Mutations in a minibinder against an HTH merR-type domain-containing protein

The binder covers a surface of helices and adjoining loops, with both nonpolar and charged side chains, on an HTH merR-type domain-containing protein from Candidatus Harrisonbacteria. The target sequence may be a single domain of that protein. All structures and changes in binding described here are computed predictions, and none has been measured.

Target sequence: MQKYKNLLKIGEVAALLGVSIDTLRRWDRQGRLKPSITKLSGHRLYDHATIRAMVSDPVLKIEQWAKTGEKDEVLSRYYCSNRAVFGLELKDAEEVLQAQVDEQTTPPAIIGAILGELGNNAFDHNLGNWPDEPGVYFCLDSVRRKAVVADRGQGLLKTLRQARPTIADDSEALLVAFTEILSGRAPEDRGNGLKFVRSMLKQYRLGLSFQSGSALVSIGPLSDRLDRKVAEEVMQGCFAILEY

Starting binder, 94 residues: MSEEERRELRREFEELDEEAQEDAREALRRYGTEELRRILKSIEKAGKKALDGIDENNPRKLEVGLTLFFFALYKFSSAMEKEEERERERERER

The predicted pose of the binder on its target:
Amino acid sequence: MQKYKNLLKIGEVAALLGVSIDTLRRWDRQGRLKPSITKLSGHRLYDHATIRAMVSDPVLKIEQWAKTGEKDEVLSRYYCSNRAVFGLELKDAEEVLQAQVDEQTTPPAIIGAILGELGNNAFDHNLGNWPDEPGVYFCLDSVRRKAVVADRGQGLLKTLRQARPTIADDSEALLVAFTEILSGRAPEDRGNGLKFVRSMLKQYRLGLSFQSGSALVSIGPLSDRLDRKVAEEVMQGCFAILEY
Amino acid sequence: MSEEERRELRREFEELDEEAQEDAREALRRYGTEELRRILKSIEKAGKKALDGIDENNPRKLEVGLTLFFFALYKFSSAMEKEEERERERERER
Repeated sequence: MQKYKNLLKIGEVAALLGVSIDTLRRWDRQGRLKPSITKLSGHRLYDHATIRAMVSDPVLKIEQWAKTGEKDEVLSRYYCSNRAVFGLELKDAEEVLQAQVDEQTTPPAIIGAILGELGNNAFDHNLGNWPDEPGVYFCLDSVRRKAVVADRGQGLLKTLRQARPTIADDSEALLVAFTEILSGRAPEDRGNGLKFVRSMLKQYRLGLSFQSGSALVSIGPLSDRLDRKVAEEVMQGCFAILEY
Repeated sequence: MSEEERRELRREFEELDEEAQEDAREALRRYGTEELRRILKSIEKAGKKALDGIDENNPRKLEVGLTLFFFALYKFSSAMEKEEERERERERER
């Protein structure tokens, strides 16, 4: 009785997390989510407290929204329909950071500026012409020391092609965005500060994961090297995780 | 200072003043009032943080304030640089 109340079978975990059993097997192989016990029979058993923590993980839920577009009522509190709402949520997040971290090692104002640039880019580059759901999802997960900014806008490639039509694909778009200052003539072509975000990541030892479309880049915390990869799953818009 | 040097310095100041006025007009044409407010508020906050760093003898806070100050200026300067490029193109076409 007590033993089974603290452990979950793989099918029960799949149902709680809203993923397939095959996804859980892949996560086990990748080390993303390991069972607490794997019986000699091969049955995987998971710790209930660990799974409950994942069910409440807002970054994971926002990632699933970015991939699928499927809304979850839990996510409504992270939704910023316009720039003003995002600004208020960002200000509140900076206050949480000021109480949580030591400015000497983790300056809240720098984190706020990076997150502000990421979220404001979504509003700047779609200007009311959102191809899917307008706005951004923004969450500061102070327990896991992560912040996420996600949108289902037109994405980086389409945005940058307005200024440089010859950009070949999502991977080149990421390279251009983080290494060059590229801006057009129209109001929606105000450029972006991702090059300066990159330099702040190195200067303040922060990590960033950024996906647009089929391409993903990881930067920092120890250097400004761009580790570009093909994403496992394509996303509409942009999905960024800042680690502090 | 010679009279000729004084006249040249005066001309240089007059050119700078005209450029500053034109830059301000171009910024007002390119940015709406609320966007200018946001940029200027960012500069103000960054400056305050830098000054607090000085007053508190906190080199890290000063560095952070200055970093954010130049980041905000970059966004403002990029808009002005595009306008200067456009003007140079029009002048070349004449």

The binder meets the target through its second and third helices. Mutations always refer to the binder, and each design is made from the running best and compared with it.

Design 1. K49I changes a helix 2 lysine that forms a salt bridge with target E103 and packs against target A109. According to the prediction, the variant binds better than the starting design. I49 gives up the salt bridge and only grazes A109, so the contacts do not explain the gain. K49I is carried forward.

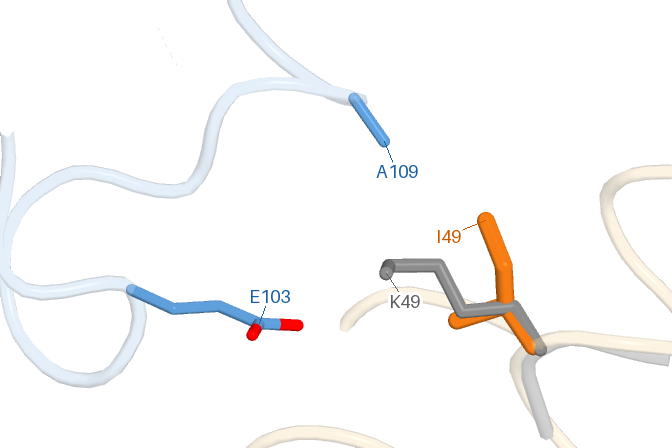
K49I near target E103 and A109, with the old side chain in gray, the new one in orange and target residues in blue. The close-ups each come from a single predicted structure, whose polar contacts are dashed; only those that persist from model to model count as bonds in the text.

Design 2. I49W puts a large aromatic ring in place of the isoleucine that grazes target A109. In short, the predicted effect on binding is much worse. The complex can no longer be modelled with confidence. Tryptophan may be too bulky for this site, and I49 stays.

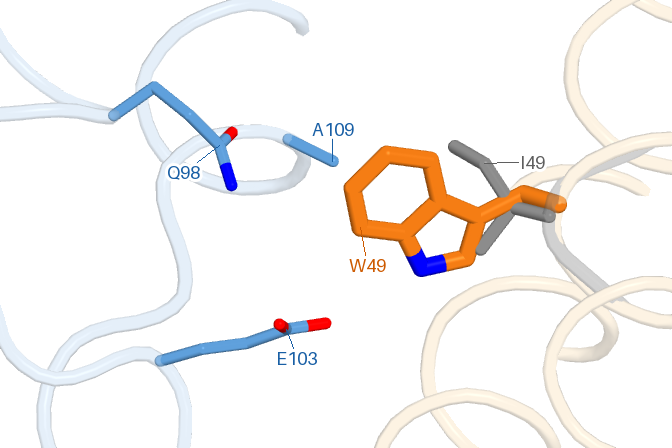
I49W with target Q98, E103 and A109.

Design 3. I49V shortens the same isoleucine, and E63Q neutralizes a helix 3 glutamate in light contact with target Q203 and Y204. In this model, the pair appears to leave the binder far worse at binding. No reliable arrangement of the two chains emerges, although both changes are conservative. The loss cannot be assigned to either one, and neither is kept.

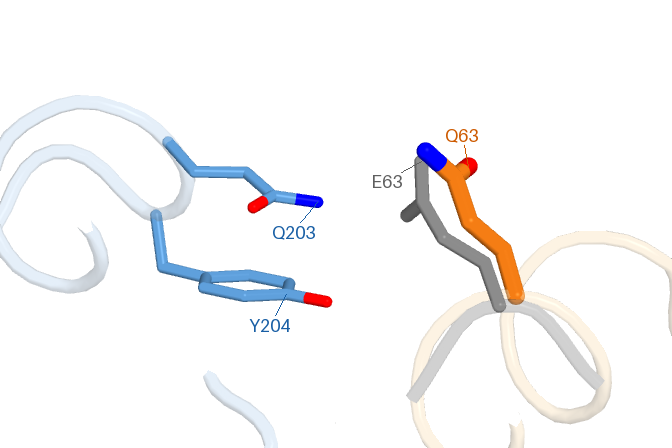
E63Q with target Q203 and Y204.

Design 4. K75A truncates a helix 3 lysine that forms a salt bridge with target E117. The variant is predicted to bind much more weakly than the running best, and its placement on the target becomes uncertain. Alanine has neither the charge nor the reach to pair with E117, which suggests that this pairing helps hold helix 3 in place. K75 is retained.

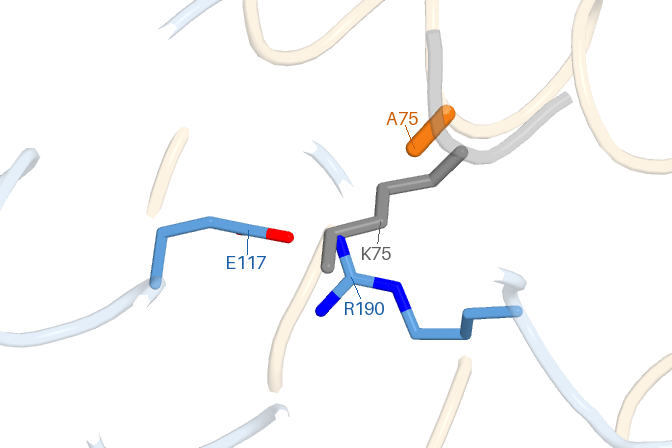
K75A with target E117 and R190.

Design 5. R38Q replaces a helix 2 arginine that packs against target R83, bringing like charges together. Y74S replaces a helix 3 tyrosine that packs on target G193 and F196 and hydrogen-bonds to the G193 backbone. The predicted result is a large improvement. Q38 still packs on R83 and now hydrogen-bonds to its backbone, while S74 makes no lasting contact. The binder shifts, bringing its E34 against target R83 and A84, and its T67 loses packing on target I110 and hydrogen bonds to target Q203 and Y204. Relief of the charge repulsion is a plausible cause, but removing the tyrosine ring may also let the binder settle differently. Their contributions cannot be separated, and both mutations are carried forward.

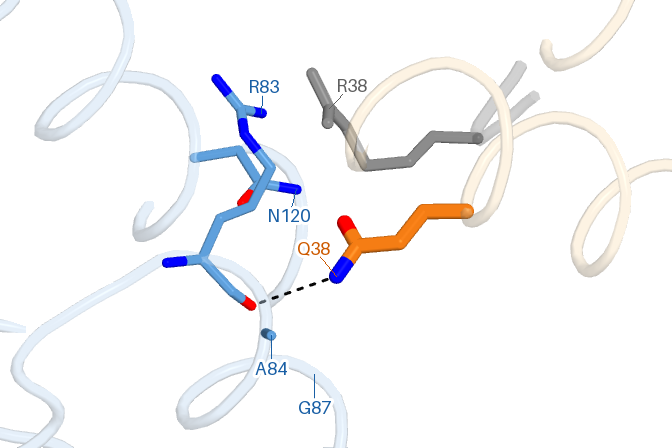
R38Q with target R83, A84, G87 and N120.

Design 6. E34R reverses the charge of the helix 2 glutamate lying against target R83 and A84. V64W enlarges a helix 3 valine that packs among target P107, I110 and Y204. In this model, the two mutations appear to weaken binding greatly. The binder adopts a different pose, in which R34 has no stable partner and W64 packs on target D92, A93, V96 and L140, with a hydrogen bond to the L140 backbone. The ring may not fit the valine's site, or the arginine may be repelled by R83. Both are discarded.

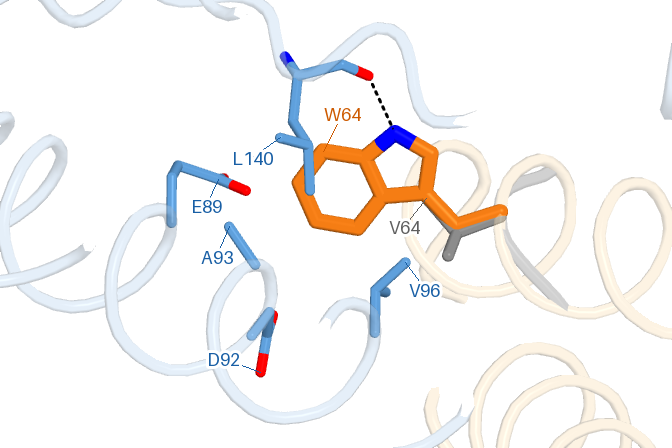
V64W with target E89, D92, A93, V96 and L140, the old binder laid onto the new pose.

Design 7. E35R reverses the charge of a helix 2 glutamate that packs on target R83 and lies near the like charge of target D124. According to the prediction, the variant binds far worse than the running best. R35 forms a salt bridge with D124 but places its positive charge beside R83, and the binder shifts. Binder E34 leaves R83 and A84, and binder Q38 trades its hydrogen bond to the R83 backbone for one to target N120. Complementing R83 appears to matter more than complementing D124, and E35 stays.

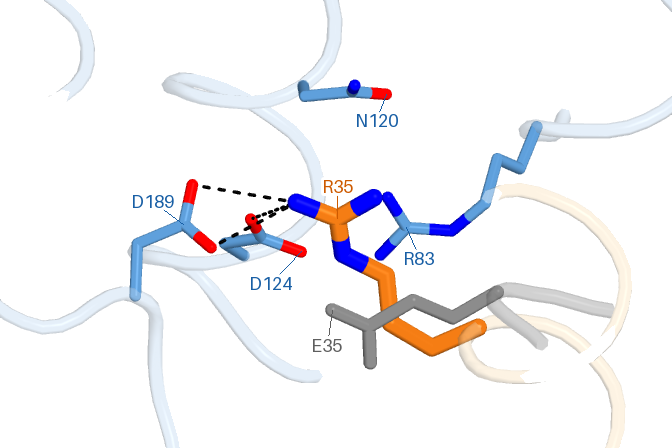
E35R with target R83, N120, D124 and D189.

Design 8. K75W puts an aromatic ring in place of the lysine that packs against target E117 and pairs with its charge. The computed verdict on binding is much worse. W75 loses E117 and only brushes target N120. Small and large uncharged replacements both do poorly here, which points to the salt bridge as the likely requirement. The lysine is kept.

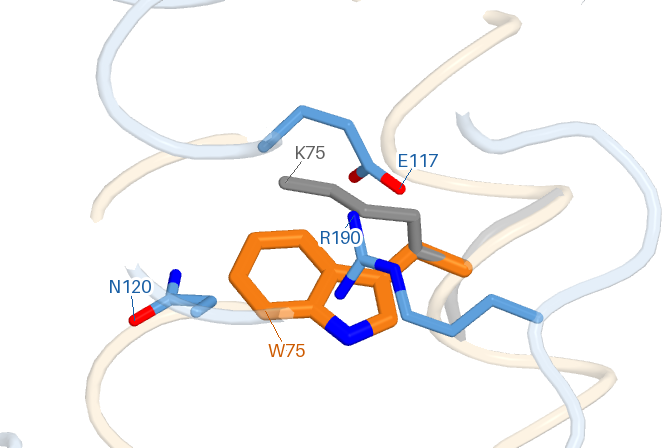
K75W with target E117, N120 and R190.

Design 9. R60K changes a helix 3 arginine that hydrogen-bonds to the backbone of target Q104 and packs on Q104 and target Y204. In this model, the mutation appears to leave the binder no better or worse at binding. K60 makes only slight contact with Q104, while binder S78 gains packing on target R190. The arginine's contacts seem dispensable, or else the new contact offsets their loss. The running best keeps R60.

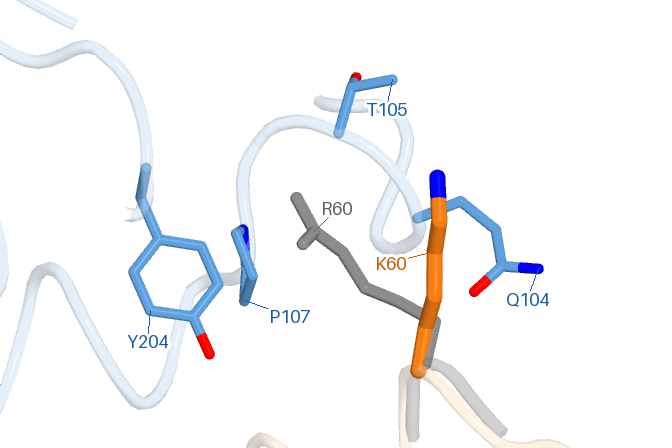
R60K with target Q104, T105, P107 and Y204.

Design 10. E63K reverses the charge of the glutamate that now hydrogen-bonds to target Y204. F71Y adds a hydroxyl to a helix 3 phenylalanine packed on target E117 and F196. The variant is predicted to bind about as well as the running best. Y71 preserves the packing and adds a hydrogen bond to E117. K63 merely grazes target Q203, and binder R60 loses its packing on target Q104 and Y204. Gains and losses may cancel, or each may be small. Neither mutation is adopted.

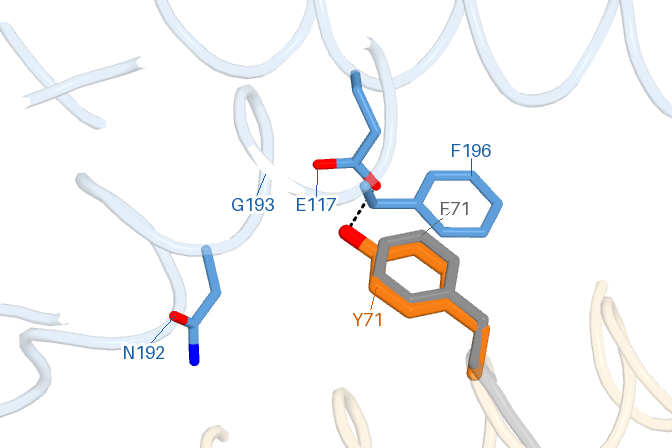
F71Y with target E117, N192, G193 and F196.

Design 11. E35W replaces the glutamate between target R83 and D124, and Q38D replaces the glutamine that packs on R83 and hydrogen-bonds to its backbone. In brief, predicted binding is far worse. The binder shifts, with W35 packing on target R190 and D38 scarcely reaching R83. Binder E34 loses target R83 and A84, and binder T67 takes over from binder E63 in hydrogen-bonding to target Y204. As in design 7, the loss accompanies a loosened hold on R83, though either mutation could be responsible. Both are dropped.

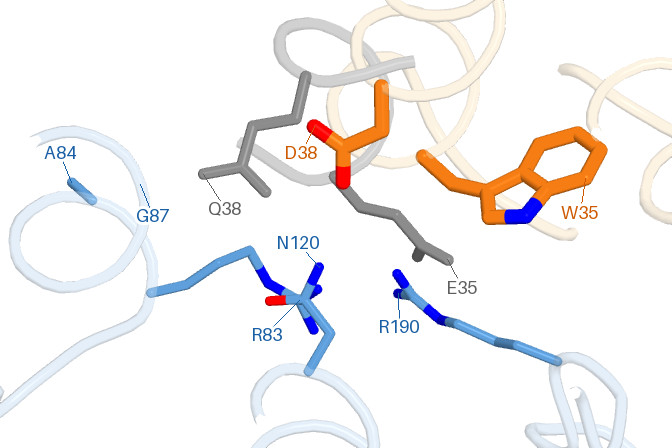
Q38D and E35W with target R83, A84, G87, N120 and R190.

Design 12. L68F enlarges a helix 3 leucine packed on target A109 and I110, and K75R replaces the lysine paired with target E117. In this model, the combination appears to make binding much weaker, and no dependable pose is found. Phenylalanine may crowd the leucine's site, or arginine may have the wrong shape despite keeping the charge. The design does not distinguish these possibilities and is set aside.

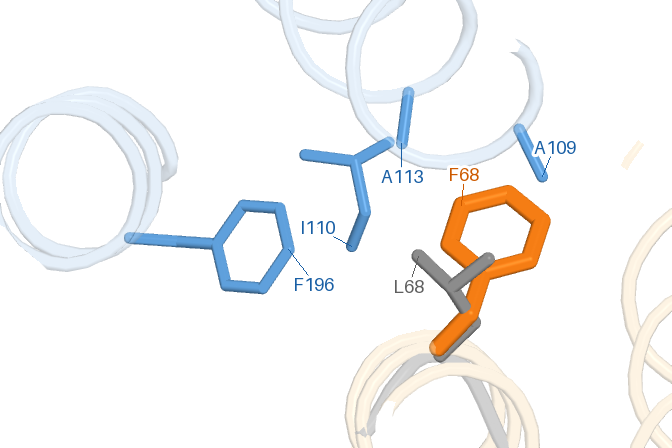
L68F with target A109, I110, A113 and F196, the variant laid onto the earlier design's pose.

Design 13. E34Q neutralizes the glutamate against target R83 and A84, and F71W enlarges the ring on target E117 and F196. According to the prediction, the variant binds essentially no differently from the running best. Q34 has no persistent contact, while binder Q38 gains a hydrogen bond to R83. W71 keeps the existing packing, extends it to target G193 and hydrogen-bonds to E117. Together with design 10, this suggests that position 71 accommodates different aromatic rings. The running best is unchanged.

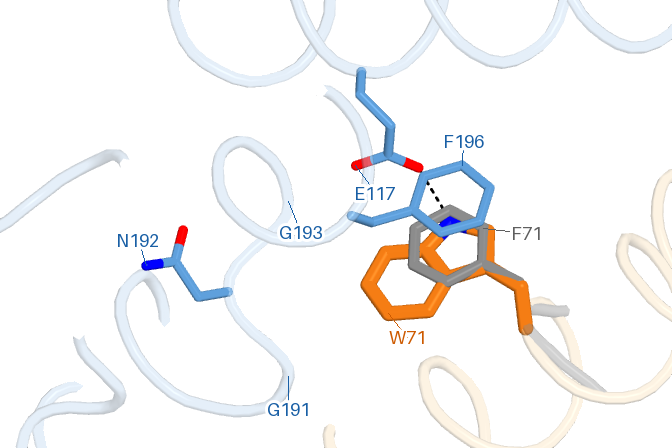
F71W with target E117, G191, N192, G193 and F196.

Design 14. Q21R changes a helix 1 glutamine with no consistent target contact, and K61H changes a helix 3 lysine that lightly touches target E103. The predicted outcome is a large loss of binding, and the binder cannot be placed with confidence. The sparse contacts of the old residues do not account for this. Neither mutation is kept.

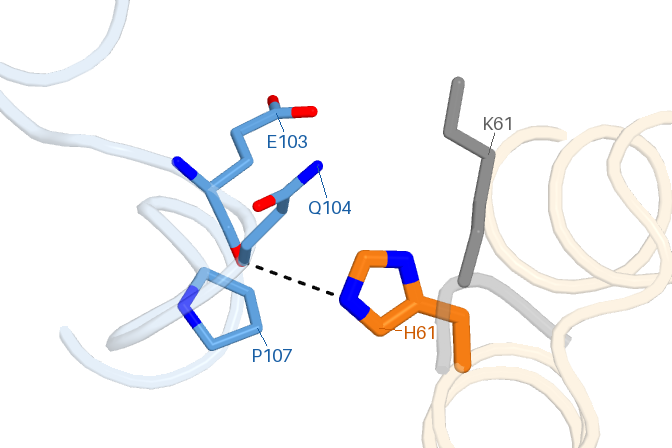
K61H with target E103, Q104 and P107.

Design 15. E63F replaces the glutamate that hydrogen-bonds to target Y204. In this model, the mutation appears to leave the binder far worse at binding, with no well-defined position on the target. Loss of the hydrogen bond is probably not the whole cause, since design 10 also lacks it. Phenylalanine may fit poorly beside target Q203 and Y204, and E63 stays.

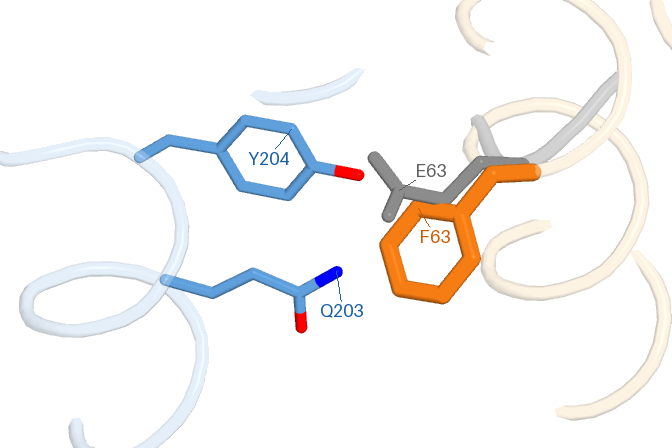
E63F with target Q203 and Y204, the variant laid onto the earlier design's pose.

The best design overall is design 5, which carries R38Q, K49I and Y74S. It is predicted to bind far better than the starting design, and its interface is modelled with confidence.

Final binder: MSEEERRELRREFEELDEEAQEDAREALRRYGTEELRQILKSIEKAGKIALDGIDENNPRKLEVGLTLFFFALSKFSSAMEKEEERERERERER

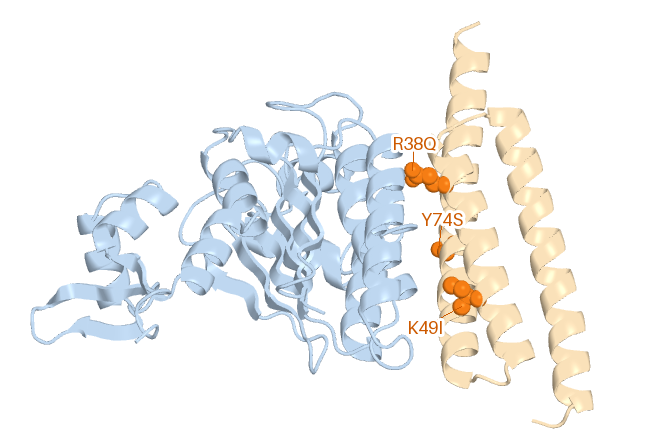
The whole final complex, with the target in pale blue, the binder in pale orange and the side chains that differ from the start as orange spheres.

The predictions favor a binder that lays nonpolar side chains from helix 3 along this target. Binder V64 and L68 cover target P107, A109, I110 and Y204, and binder T67 rests on target M200. An aromatic ring at binder position 71 packs on target E117 and F196, with tyrosine or tryptophan tolerated in the pairs tested. The clearest preference is for lysine at binder position 75, paired with target E117.

On helix 2, the predictions favor acidic or neutral polar residues around target R83, as in binder E34, E35 and Q38, with Q38 supported only in combination with the small S74. Isoleucine is the preferred residue tested at binder position 49. The modelled interface also includes salt bridges from binder K45 to target E94 and from binder E81 to target R190, both untested, while binder position 60 accepts arginine or lysine.

The models argue against positive charge beside target R83, uncharged residues at binder position 75, and bulky rings at binder positions 49 and 63. Larger rings at binder positions 35, 64 and 68 are also suspect, although each was tested only alongside another mutation.